Side chains at the interface of a minibinder and a YlbF family regulator

The target is a YlbF family regulator from Lachnospiraceae, or possibly one domain of it: MTRVYDLARELGNELLKTKEVEKLMEAKKAFDSDEEAVKLLAEYTEIQQEMQMKMASGHLSMEEEEETKKLLTEKSQLIQKNESAINLFNAENEYNTFINSVFSIIQSTMSGEDQCSGGCDSGCCSGCSGCH

The starting design is an 87-residue minibinder: SSLRDRLRALIEEAKQSPGEVVQRFNVFFMDDGEDKEVNVDQVFLLSSKGVSVKGFTLSGEDASSENAQFNAVRIRRYLERVLEELQ

Co-folded model of the target and the binder:
């Protein structure tokens, strides 16, 4: 089925030209260049993982857990206010909505039915996979 | 760090056992003045080309929160950066 694979490659190339993919790539690049955001995220994620492993092994006291949770919450609040992190989140959401709409068109075409008006969202396509 | 060690282990596993691996991240955040918690089940694709991030699933009481999604997306980006560095 070489024709189907050729069409898939063409679709991939066309997707790269869309505003949704371009915005996502720009948002990722901007986030990667935001040293404050990257540092906060690195600290958050590393502390989170260390706490999770200590909890799993039974080596974390209740006092240490509470203190660490407060720190993680503070870092998460800072990340949530960071402009490049917000822009990345929004770009990811737009991309996910868009790509799910593309897959829904393919699925509707194969079935000959219009199963979801306006693409895949939580209210219309509850059984639609790949929303995240 | 333990995160880097976990990701190095996945990279090594990918050399022998292609497939999907799920790892859980427990995420804490503030939403509407309340401390909240969700589980992020991160899906990694292990192939001969290495390890990549495929996506995630949220679970827990606060899994429908926009801020939970926000934090999960940021963690995904960090994991992608670390994987790029290690590979």

The site is helical. The binder's first helix lies by target Glu46, Gln49 and Met53, and its first strand runs past target Tyr44, Gln48 and Gln52. Its second helix covers a largely nonpolar surface that includes target Phe31, Leu41, Ile79 and Phe89.

All structures and effects on binding here are computed estimates, not measurements. Each variant is made from the best design so far, called the baseline, and compared with it.

In terms of predicted binding, p.Tyr78Arg makes the binder far inferior to the baseline. Tyr78, on the second helix, rests against target Leu41, Ala42 and Thr45 and hydrogen-bonds to Glu46. With arginine, no reliable pose emerges. A flexible, charged side chain is probably a poor substitute for a ring on this patch.

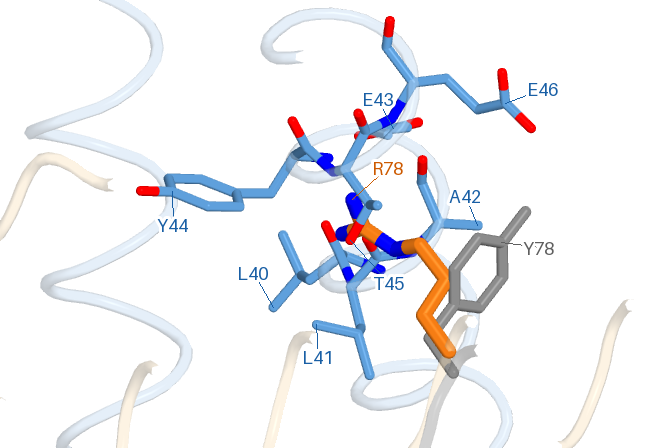
The p.Tyr78Arg variant laid onto the baseline pose, with the old side chain gray, the new one orange, and target residues including Leu41, Ala42, Thr45 and Glu46 blue. Here and below, any dashes link polar atoms that lie close in one sampled model; the text follows the consensus of the predictions, so the two can differ.

For modelled binding, p.Ser2Val is highly beneficial, and this variant becomes the baseline. In the first helix, serine touches only target Met53, while valine also reaches Gln49. Its branched hydrocarbon plausibly gives better cover to the methionine and the carbon stem of the glutamine.

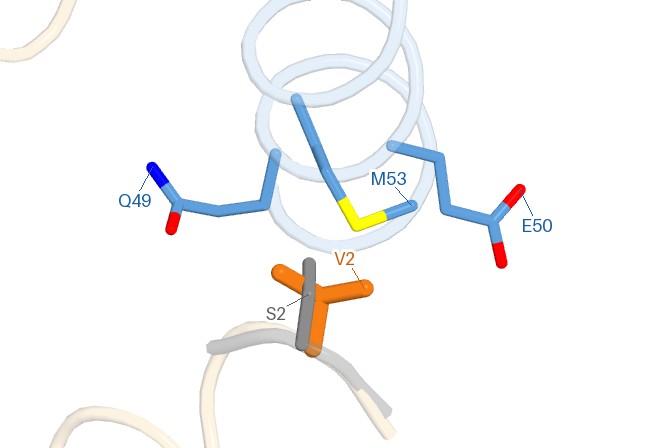
The p.Ser2Val change beside target Gln49, Glu50 and Met53.

Predicted binding falls sharply with p.Gln69Met. Both side chains lean from the second helix onto target Phe89. Elsewhere, binder Asn26 loses a backbone hydrogen bond to target Gln52, while binder Glu37 and Arg74 gain contacts with target Lys69 and Phe89, respectively. These mixed shifts do not explain so large a drop.

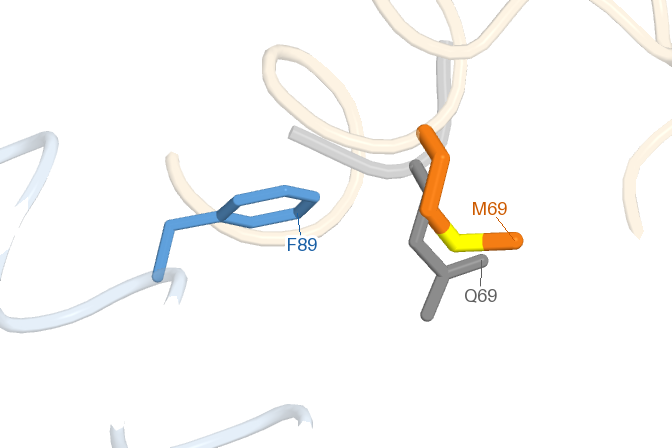
The p.Gln69Met change next to target Phe89.

The change p.Asn26Leu is expected to leave binding far weaker than the baseline's. Asn26, in the first strand, has backbone hydrogen bonds with target Gln48 and Gln52, and the leucine variant cannot be placed with confidence. A greasy side chain may sit badly among these amides, though backbone contacts alone cannot establish that.

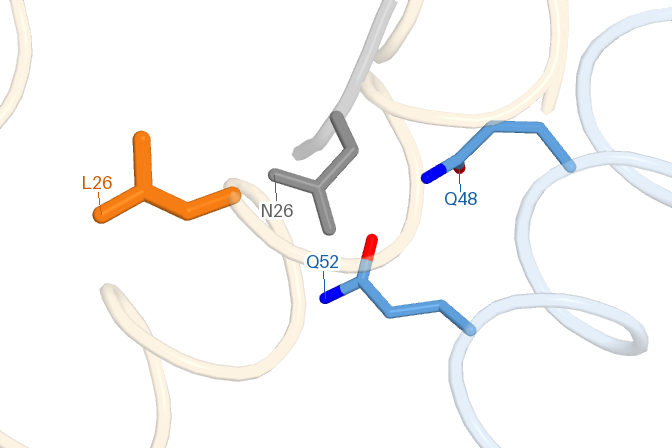
The p.Asn26Leu variant overlaid on the baseline pose, with target Gln48 and Gln52.

For computed binding, p.Phe70Ile is detrimental. From the second helix, Phe70 nestles among target Ile79, Gln80, Ala85, Ile86 and Phe89. Isoleucine retains only Phe89, which suggests that hydrophobicity is not enough without the ring's reach and shape.

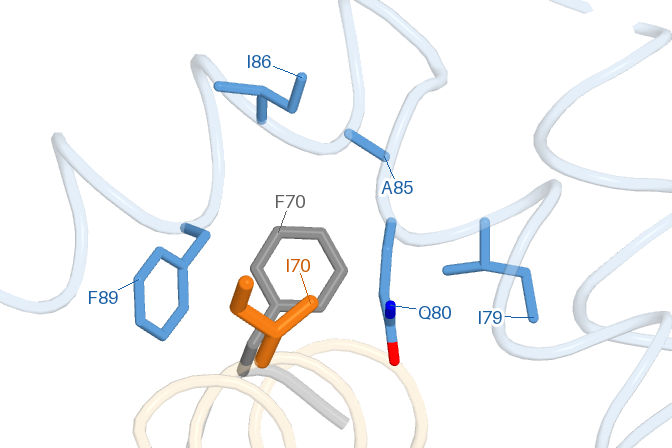
The p.Phe70Ile change among target Ile79, Gln80, Ala85, Ile86 and Phe89.

Modelled binding decreases greatly with p.Phe70Tyr. Tyrosine keeps most of the ring's contacts and hydrogen-bonds to the backbone of target Ile79, but loses Ile86. Binder Val2, Asn67 and Gln69 also lose contacts, although Tyr78 gains one. Making room for the hydroxyl in a snug, mostly nonpolar pocket may shift the whole binder.

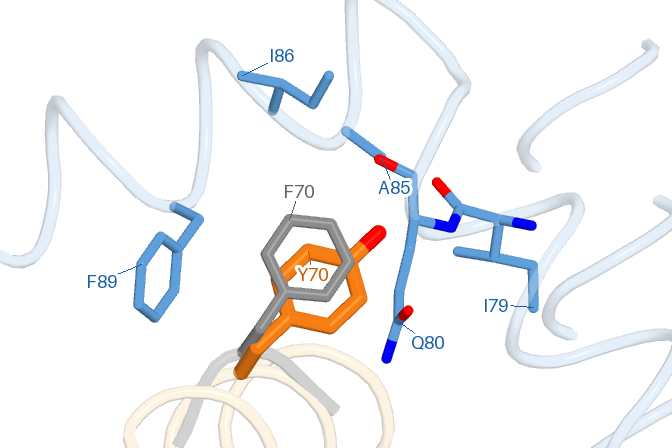
The p.Phe70Tyr change among target Ile79, Gln80, Ala85, Ile86 and Phe89.

In predicted binding, p.Ser1Lys leaves the binder on par with the baseline, so serine stays. This terminal residue hydrogen-bonds to target Glu46 either way, with lysine doing so through the backbone. The added positive charge forms no salt bridge, which may be why it brings no gain.

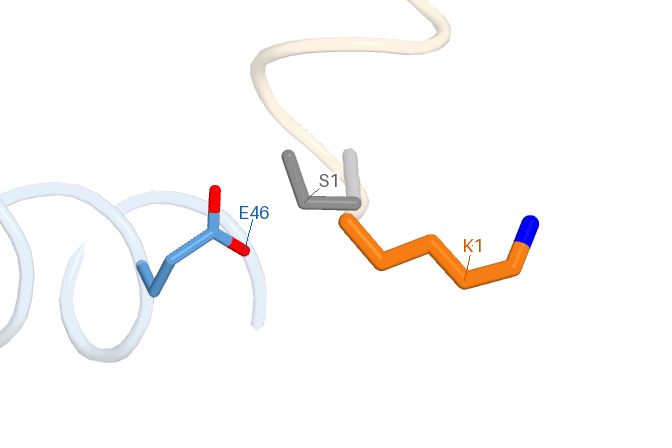
The p.Ser1Lys change beside target Glu46.

For expected binding, p.Val27Ala is severely detrimental. Val27, in the first strand, only grazes target Tyr44, yet the alanine variant has no dependable pose. So light a contact hardly accounts for that. Valine favors strand structure and may help hold the binder in shape.

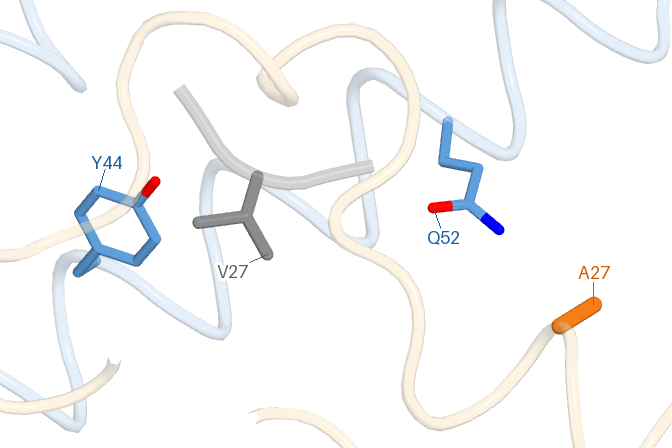
The p.Val27Ala variant laid onto the baseline pose, near target Tyr44 and Gln52.

Computed binding drops steeply with p.Phe29Leu. On the same strand, Phe29 just brushes target Thr73, Ser76 and Gln80, and with leucine the binder's placement becomes uncertain. The ring might brace the binder's own fold, but its target contacts leave the cause open.

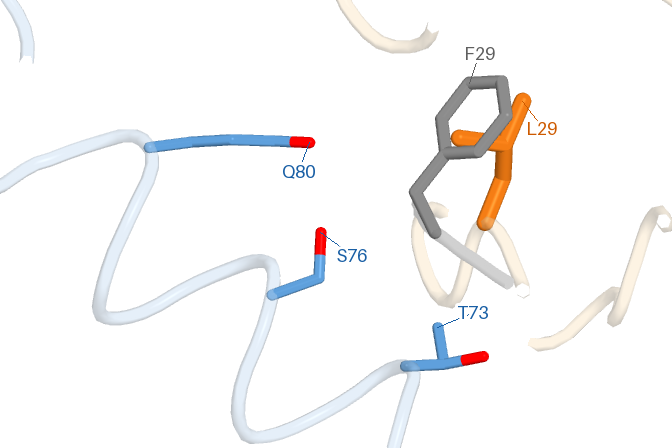
The p.Phe29Leu variant overlaid on the baseline pose, with target Thr73, Ser76 and Gln80.

In terms of modelled binding, p.Arg74Leu makes the binder superior to the baseline, and it is carried forward with Val2. Arginine on the second helix lies against target Leu41, Ile79 and Ala85 without a salt bridge. Leucine keeps Leu41 and Ala85 and trades Ile79 for Phe31, while binder Arg81 gains packing against target Asp32. Leucine likely fills this nonpolar patch without the cost of burying a charge.

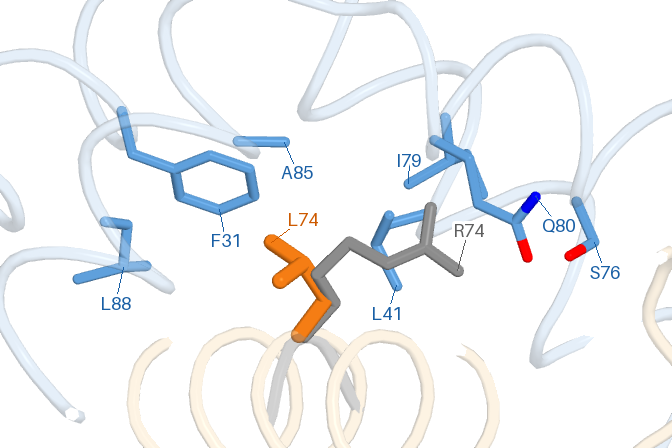
The p.Arg74Leu change with target residues including Phe31, Leu41, Ile79 and Ala85.

The change p.Val73His is predicted to be detrimental to binding. Val73, on the second helix, touches target Phe89 and Glu92, but histidine keeps only Phe89, and binder Arg81 loses its packing against target Asp32. The larger, more polar ring seems to fit less well than compact valine.

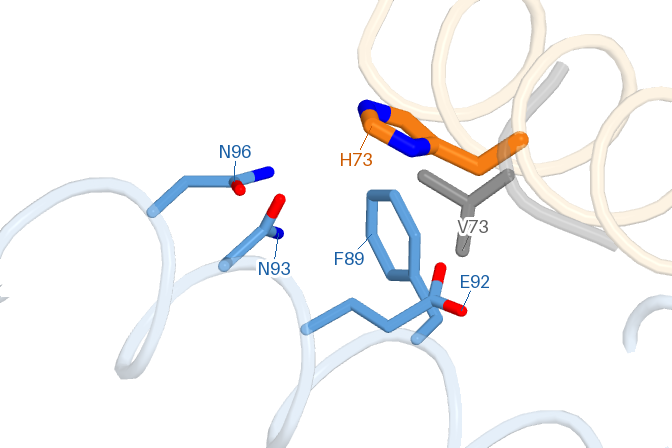
The p.Val73His change near target Phe89, Glu92, Asn93 and Asn96.

Expected binding hardly moves with p.Phe28Leu, and phenylalanine is retained. Leucine preserves this strand position's backbone hydrogen bond to target Tyr44 and its contact with Lys69, while giving up Met51 and Leu72. The ring's extra reach apparently adds little here.

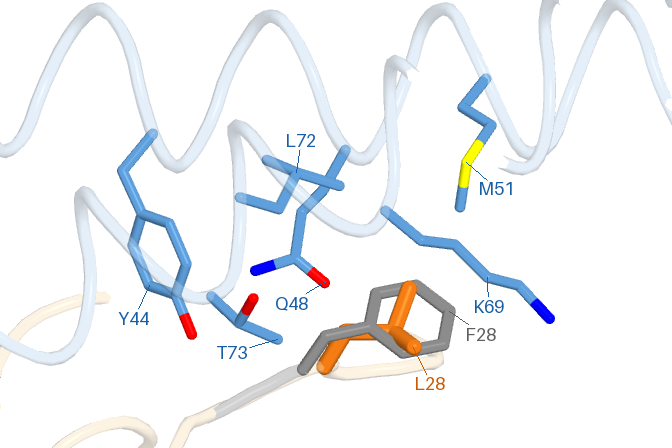
The p.Phe28Leu change with target residues including Tyr44, Met51, Lys69 and Leu72.

In computed binding, p.Asn71Met lifts the binder above the baseline, and Met71 joins Val2 and Leu74. Asparagine on the second helix hydrogen-bonds to target Ser76 and Gln80, whereas methionine settles against Tyr44, Ser76 and Ile79. Binder Arg81 also swaps packing against target Asp32 for a hydrogen bond to its backbone. Covering nonpolar surface is probably worth more here than hydrogen bonds that water could also supply.

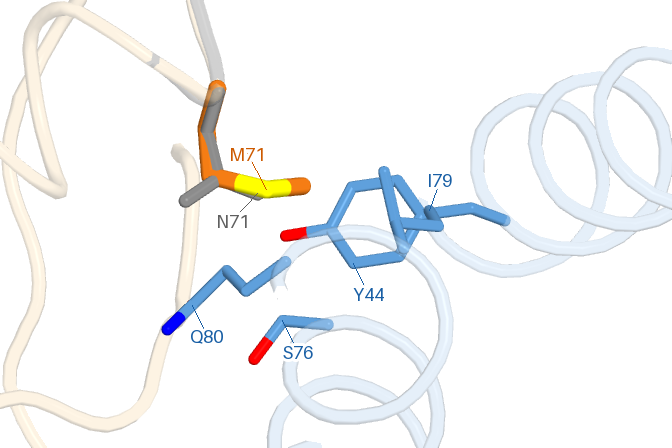
The p.Asn71Met change among target Tyr44, Ser76, Ile79 and Gln80.

For predicted binding, p.Glu80Lys is neutral, and it is not kept. Glu80, late in the second helix, makes only glancing contact with target Lys28. Lysine puts two positive charges close together, but flexible side chains and surrounding water may soften the repulsion.

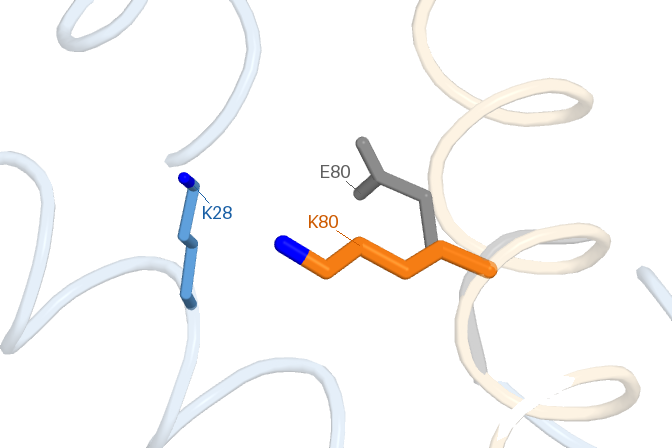
The p.Glu80Lys change next to target Lys28.

Modelled binding stays about level with p.Glu37Lys, so the baseline stands. Glu37, in the second strand, forms a salt bridge with target Lys69. Lysine finds no lasting partner, while binder Phe25 picks up target Gln48. The bridge appears dispensable, or the new contact offsets its loss.

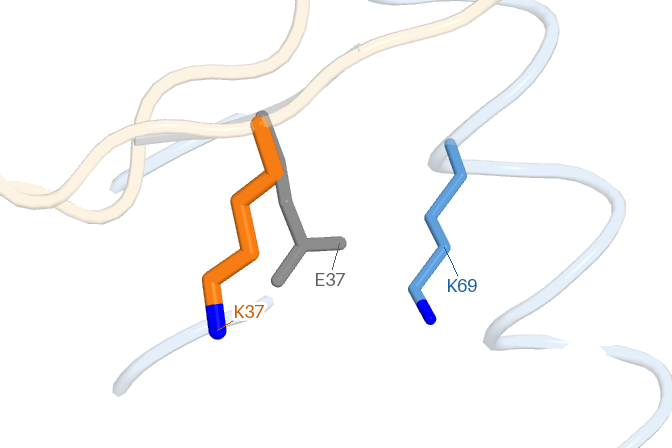
The p.Glu37Lys change with target Lys69.

The change p.Arg6Leu leaves expected binding on par with the baseline and is not adopted. Arg6, in the first helix, both hydrogen-bonds to target Gln49 and rests against it, whereas leucine scarcely reaches it. That interaction seems to contribute little.

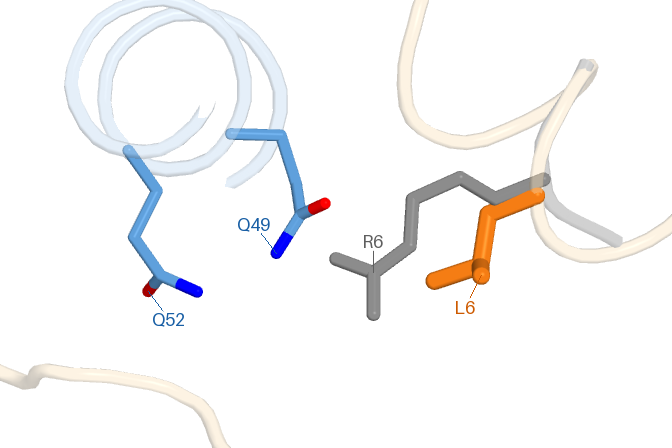
The p.Arg6Leu change near target Gln49 and Gln52.

For computed binding, p.Tyr78Phe is neutral, and tyrosine remains. Both rings cover target Leu41, Ala42 and Thr45. Elsewhere, binder Phe25 and Val27 gain contacts and Glu37 loses its salt bridge. Together with the arginine variant, this suggests that the ring matters at position 78 and the hydroxyl is optional.

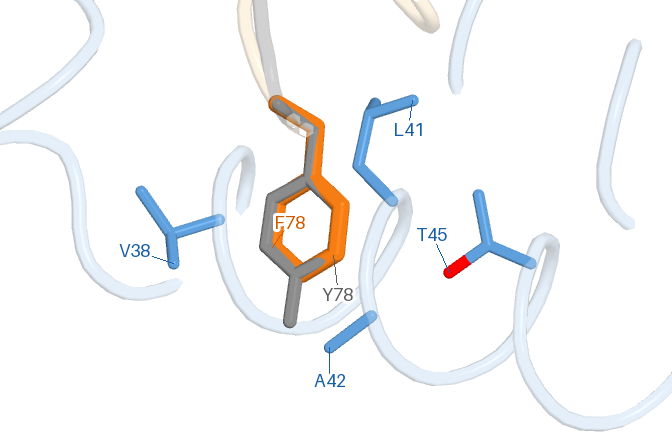
The p.Tyr78Phe change beside target Val38, Leu41, Ala42 and Thr45.

The best design overall carries p.Ser2Val/p.Asn71Met/p.Arg74Leu, has a confidently modelled interface, and is predicted to bind far better than the start: SVLRDRLRALIEEAKQSPGEVVQRFNVFFMDDGEDKEVNVDQVFLLSSKGVSVKGFTLSGEDASSENAQFMAVLIRRYLERVLEELQ

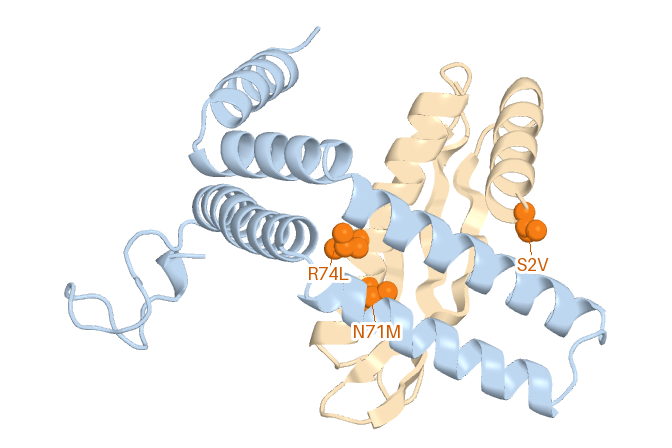
The final complex, with the target pale blue, the binder pale orange, and the side chains changed by p.Ser2Val/p.Asn71Met/p.Arg74Leu as orange spheres.

Against this target, the predictions favor a second helix with a well-fitted nonpolar face. That means phenylalanine at binder position 70 for the pocket around target Ile86, methionine at 71 toward target Tyr44 and Ile79, leucine at 74 toward target Phe31 and Leu41, and an aromatic ring at 78. Compact valine suits position 73, and also position 2, where it meets target Gln49 and Met53.

They also favor keeping binder Asn26, Val27 and Phe29 in the first strand and Gln69 in the second helix, although the contacts do not fully show why. The substitutions to avoid are arginine at 78, isoleucine or tyrosine at 70, histidine at 73, smaller side chains at 27 and 29, and nonpolar replacements at 26 and 69. Binder positions 1, 6, 28, 37 and 80 each tolerate the one change tried, so predicted binding appears to depend more on shape and packing at the center than on charge around the rim.